Substitutions in a nanobody against a Dabb family protein

Target, a Dabb family protein from Microbacteriaceae: MTTASERLHTELLEVGVERFTSSTYKPGPVLHIVLFRFDDGVQHNRRDHAVASFHMLAQSERDGRPYIESIVSGAQLSGEDGANDYEYGFVVRFGSLGDRNYYVGEPIITDPRHYDTLHAAFKKEIGPLLRPQDGVQVMDFLPDPHRRDARRAYK

Starting nanobody (numbered sequentially along the chain): QVQLQESGGGLVQAGGSLRLSCAVSGSLFAIVLVDWYRQAPGKQRELVASLTSFGVTNYADSVKGRFTITRDNAKNTVYLQMNSLKPEDTAVYYCHAHILRLGGRRRISQYWGQGTQVTVSS

All structures and effects on binding described here were computed, not measured.

1. The first variant was F54L/I108T. The nanobody's Phe54, in CDR2, rested against target His49. Ile108, in CDR3, contacted target Met56, Gln59 and Leu118 and made backbone hydrogen bonds with Gln59 and Glu61. Relative to the starting design, the pair greatly weakened the predicted association, leaving no reliable pose. Smaller, polar threonine probably suited the greasy Met56/Leu118 patch poorly, though losing the ring at 54 could also have mattered.

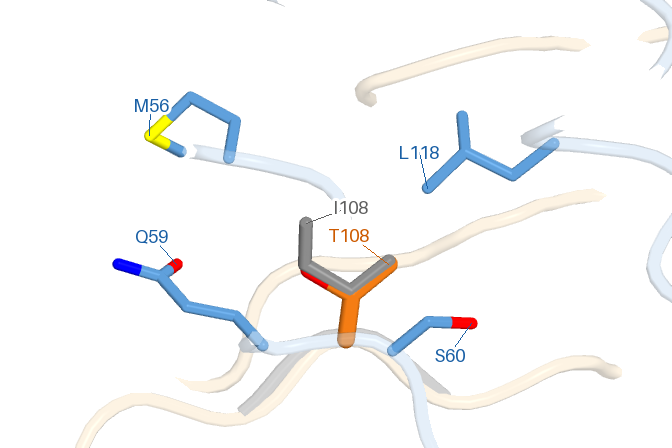
I108T beside target Met56, Gln59 and Leu118, with the old side chain gray, the new one orange and target residues blue. In every panel, a dashed line is a polar contact in that particular model; the text counts only contacts that most of the models share.

2. H98W/R106H changed two CDR3 residues. His98 hydrogen-bonded to target Thr117 and the backbone of Leu118, and also leaned on Leu118; Arg106 only grazed Gln59. Predicted affinity dropped sharply, and the nanobody could not be placed with confidence. Tryptophan may have been too bulky to reproduce histidine's hydrogen bonds.

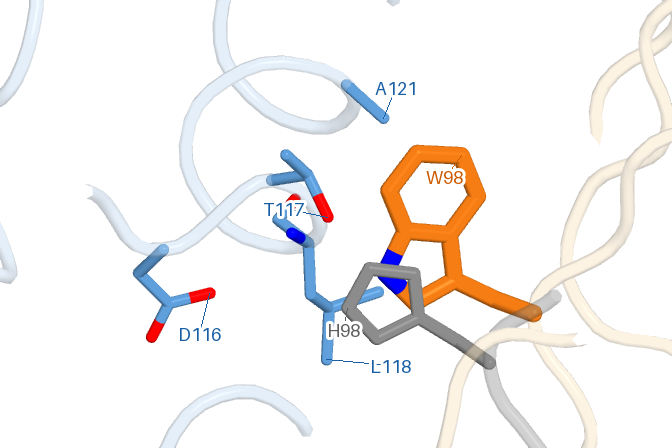
H98W with target Thr117, Leu118 and Ala121.

3. I108E/S109L replaced Ile108, on the target's Met56/Leu118 patch, and Ser109, which hydrogen-bonded to target Glu61. According to the model, this likely diminished binding severely, and no dependable complex emerged. The pair plausibly reversed the chemistry needed here, putting a charge against nonpolar residues and a hydrocarbon beside a carboxylate.

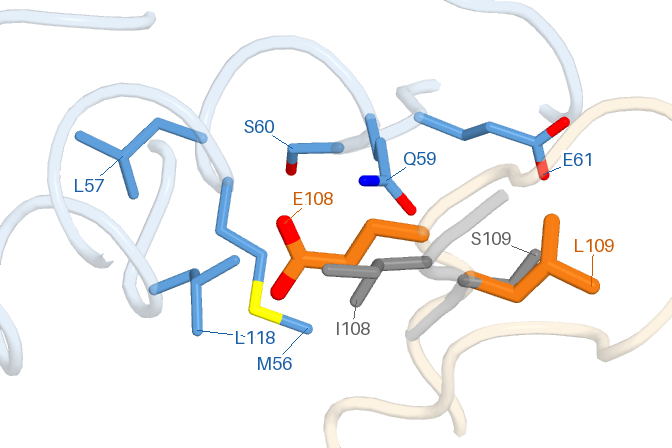
I108E/S109L overlaid on the parent's pose, near target Met56, Gln59, Glu61 and Leu118.

4. V56I/I108L made two conservative substitutions, at CDR2 Val56, which touched target Glu125, and again at Ile108. The model suggested that they badly hindered recognition, with the binding mode left uncertain. The parent's contacts offered no clear explanation. Position 108 may depend on isoleucine's exact shape, but V56I could not be excluded.

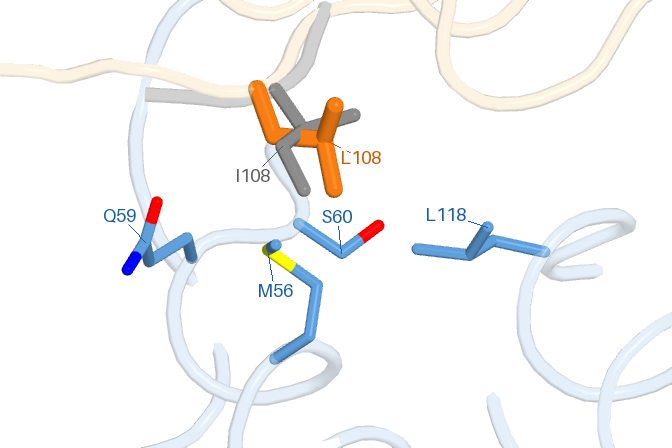
I108L among target Met56, Gln59 and Leu118.

5. L33E/H96N/R107D touched CDR1 and CDR3. Leu33 sat on target Leu118 and Ala121, His96 brushed Thr117, and Arg107 lay against Glu61 and Pro66. The result was a far looser predicted binder with no trustworthy pose. Both new acids looked poorly placed: Glu33 would face a nonpolar surface, and Asp107 could repel target Glu61.

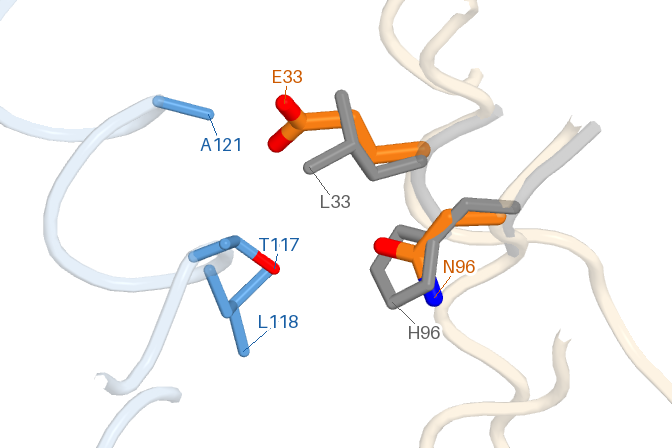
L33E/H96N superimposed on the parent's pose, with target Thr117, Leu118 and Ala121.

6. H98I/L100Y/R106S replaced His98, the partner of target Thr117 and Leu118, plus Leu100 and Arg106, both in marginal contact with Gln59. Computed affinity came out far lower, without a settled pose. Isoleucine cannot form histidine's side-chain hydrogen bonds, which was one plausible cause among the three substitutions.

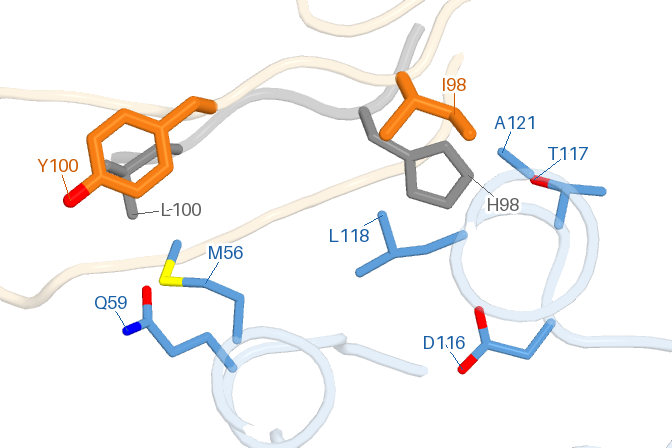
H98I/L100Y near target Gln59, Thr117 and Leu118.

7. L33M/F54S altered Leu33, on target Leu118 and Ala121, and Phe54, on target His49. Compared with the parent, the modelled association was much weaker, and no credible complex was obtained. As in variant 1, position 54 lost its aromatic ring, hinting that a broad side chain was useful there, although flexible methionine may also have fitted less well at 33.

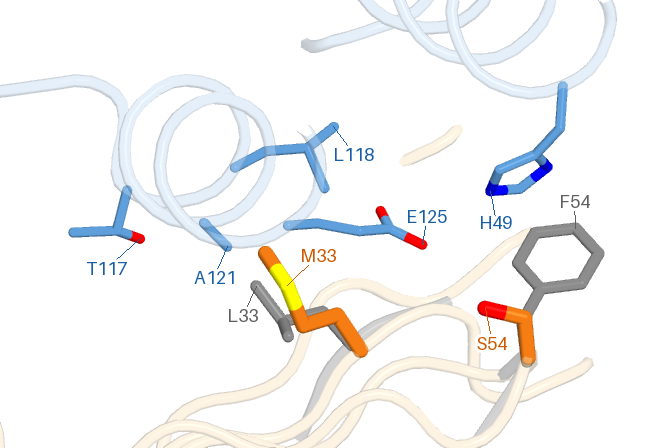
L33M/F54S laid onto the parent's pose, with target His49, Leu118 and Ala121.

8. V32F/R101K changed CDR1 Val32, which scarcely reached target Leu118, and CDR3 Arg101, which formed a salt bridge with target Glu61. Predicted affinity went down. Yet Phe32 packed against Met56 and Leu118, Lys101 kept the salt bridge, and the nanobody's His96 and Gln110 gained contacts with Thr117. The contacts did not explain the decline.

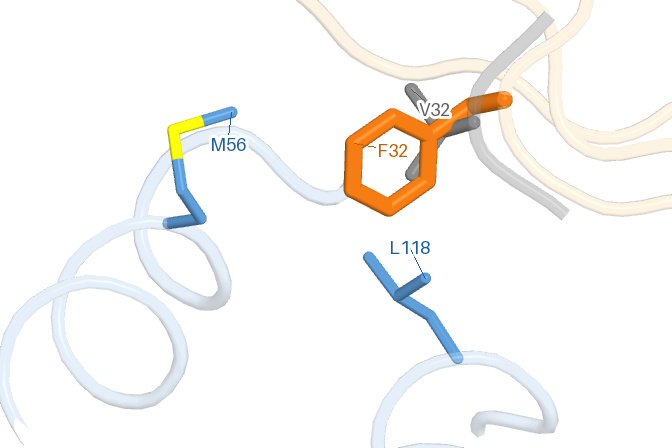
V32F next to target Met56 and Leu118.

9. L33F/I108T replaced two nanobody residues that both rested on target Leu118, with Leu33 also touching Ala121 and Ile108 touching Met56 and Gln59. By the model's account, binding likely suffered heavily, and the pose was unresolved. I108T had now appeared in two such variants, raising suspicion against it, though phenylalanine might also have crowded position 33.

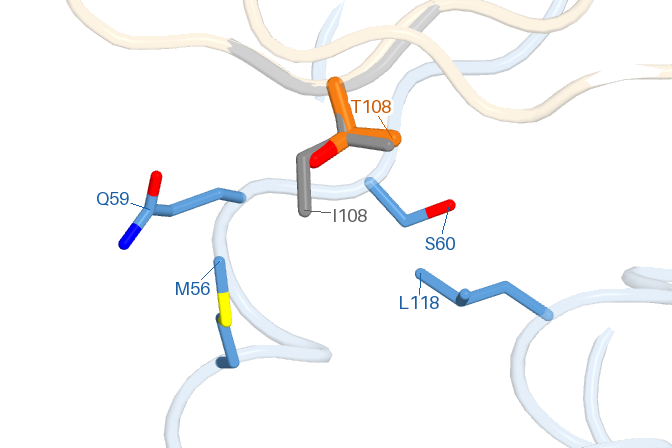
I108T overlaid on the parent's pose, beside target Met56, Gln59 and Leu118.

10. H98Y/R101H/I108V changed three CDR3 contacts: His98 with target Thr117 and Leu118, Arg101 with Glu61, and Ile108 with Met56, Gln59 and Leu118. Predicted recognition was strongly impaired, with no convincing placement. Tyrosine would shift the hydrogen-bonding group, mostly neutral histidine would make a poor salt bridge, and valine would fill less space. Any of these could have contributed. The starting design remained the parent.

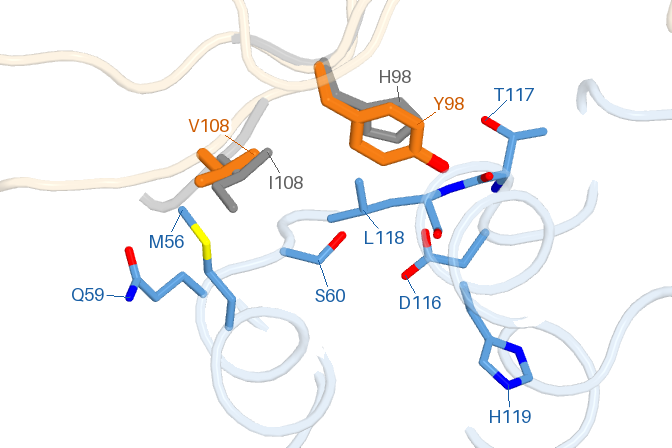
H98Y/I108V superimposed on the parent's pose, with target Met56, Gln59, Thr117 and Leu118.

11. T52Y/F54W changed CDR2, where Thr52 only skimmed target Glu125 and Phe54 rested on His49. This yielded a tighter predicted binder, which became the parent. Tyr52 hydrogen-bonded to the backbone of target Ala121 and Phe122 and packed against Ala121 and Glu125. Trp54 kept His49, reached Met56 and Glu125, and hydrogen-bonded to Glu125. Elsewhere, the nanobody's Val32 gained contact with Met56, and His96 and His98 with Thr117, while Leu33 lost Leu118. Large rings bearing hydrogen-bond donors probably suited this mixed polar and nonpolar helical surface, though their separate contributions were unknown.

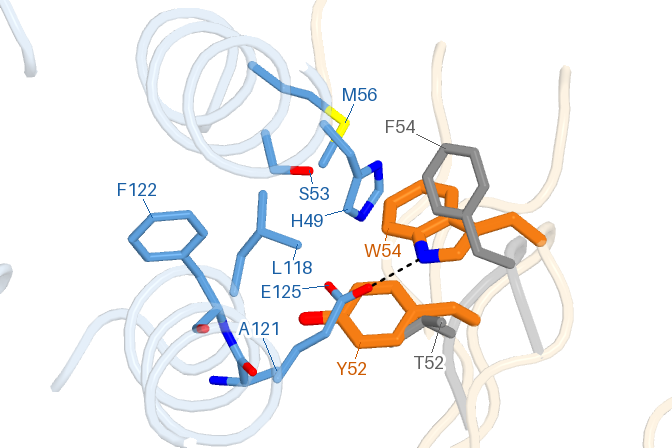
T52Y/F54W with target His49, Met56, Ala121, Phe122 and Glu125.

12. V56F/R106P replaced Val56, against target Glu125, and Arg106, at the fringe of Gln59. Computed affinity rose, and both substitutions were carried forward. Phe56 spanned target Lys124 and Glu125, presumably lying along their hydrocarbon stems. Pro106 still hardly met Gln59 but may have stiffened CDR3. The nanobody's Leu33 also regained Leu118, and Gln110 added a hydrogen bond to the backbone of Glu61.

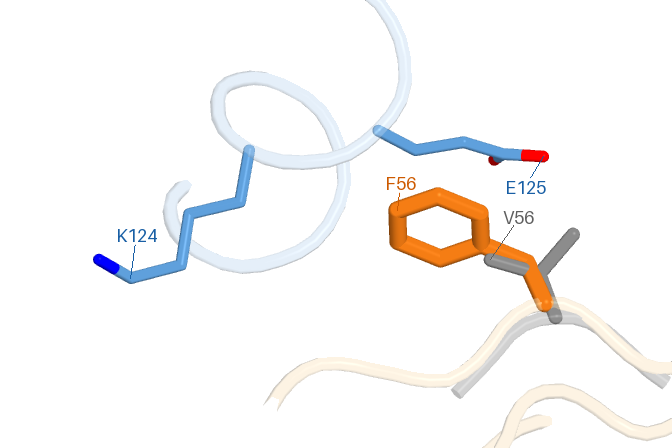
V56F beside target Lys124 and Glu125.

13. N58T/L100G/Q110N changed CDR2 Asn58, which lay on target Lys124; Leu100, which grazed Gln59; and CDR3 Gln110, which hydrogen-bonded to Tyr102 and the backbone of Glu61. The modelled association strengthened, making this the new parent. Thr58 only brushed Lys124, Gly100 made no lasting contact, and Asn110 kept just the Glu61 bond. The nanobody's Pro106 settled onto Gln59, while His98 lost its bond to the Leu118 backbone. These mostly reduced contacts did not account for the gain; glycine may have let CDR3 adopt a more comfortable shape.

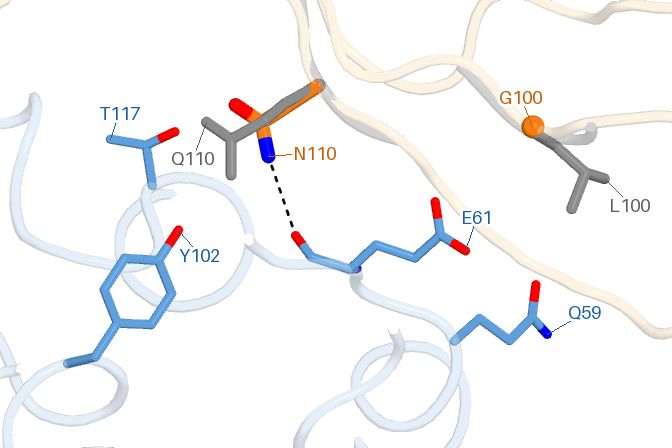
L100G/Q110N near target Gln59, Glu61 and Tyr102.

14. Y52R/T58N replaced Tyr52, with its contacts to target Ala121, Phe122 and Glu125, and restored asparagine where Thr58 skimmed Lys124. Predicted affinity held about steady, so the parent was kept. Arg52 formed a salt bridge with Glu125, and Asn58 packed against Lys124. The nanobody's His98 recovered its bond to the Leu118 backbone, while framework Leu47 lost Lys124. The salt bridge may have roughly compensated for tyrosine's lost contacts.

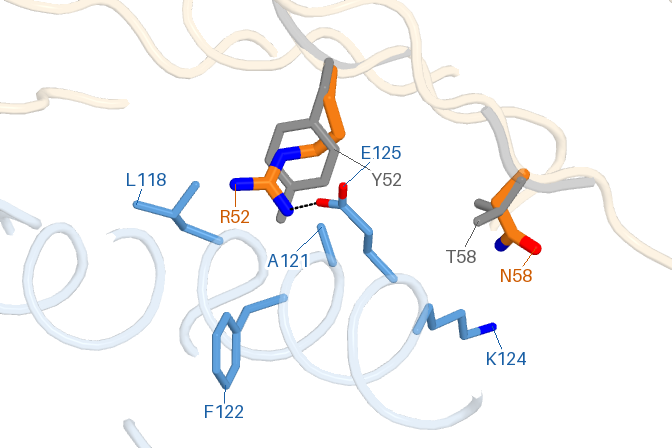
Y52R/T58N with target Ala121, Phe122, Lys124 and Glu125.

15. W54E/T58H/S109N changed Trp54, which bridged target His49, Met56 and Glu125; Thr58, at the edge of Lys124; and Ser109, bonded to Glu61. The model indicated that this likely diminished binding, and the parent stayed. His58 packed against Lys124 and Asn109 preserved the Glu61 bond. Glu54, however, retained only His49 and put a negative charge near Glu125, while the nanobody's Tyr52 lost its bond to Phe122. Lost packing and repulsion at 54 were the likeliest causes.

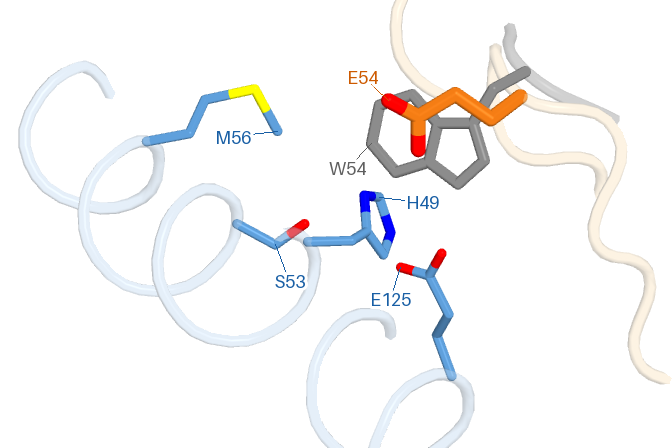
W54E among target His49, Met56 and Glu125.

The best design was variant 13, carrying T52Y/F54W/V56F/N58T/L100G/R106P/Q110N. It had a confidently modelled interface and was predicted to bind far better than the start.

Final nanobody: QVQLQESGGGLVQAGGSLRLSCAVSGSLFAIVLVDWYRQAPGKQRELVASLYSWGFTTYADSVKGRFTITRDNAKNTVYLQMNSLKPEDTAVYYCHAHIGRLGGRPRISNYWGQGTQVTVSS

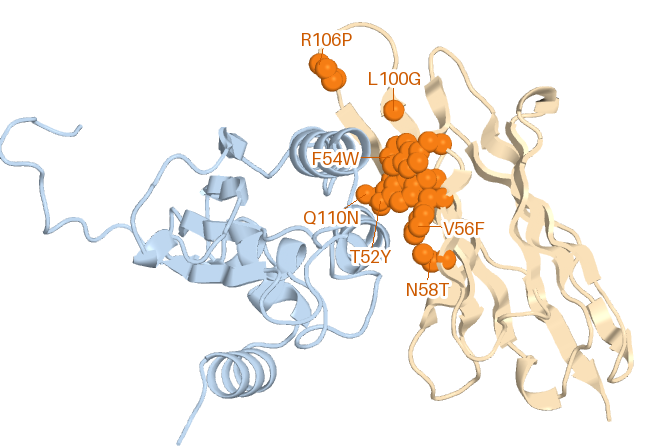
The final complex, with the target pale blue, the nanobody pale orange and side chains that differ from the start as orange spheres.

Since substitutions always came in groups, preferences at single positions remained inferences. In CDR2, the predictions favored large aromatics: tryptophan at 54 across target His49, Met56 and Glu125, phenylalanine at 56 over Lys124 and Glu125, and tyrosine at 52 against Ala121 and the Phe122 backbone. Arginine appeared to be a workable alternative at 52.

They also favored keeping the nanobody's Ile108 on the Met56/Leu118 patch, Leu33 on Leu118 and Ala121, and His98 bonded to Thr117, supported by His96. Target Glu61 was served by small polar residues at 109 and 110, with Arg107 alongside. Glycine at 100 and proline at 106 fitted the best CDR3, while framework Tyr37, Arg45 and Trp112 covered the target's Pro112/Arg113 loop.

The predictions argued against smaller side chains at 54, acids facing Glu61, Glu125 or the nonpolar surface around Leu118, and even conservative substitutions at 33 or 108. Every variant that altered Leu33, His98 or Ile108 was predicted to bind far worse.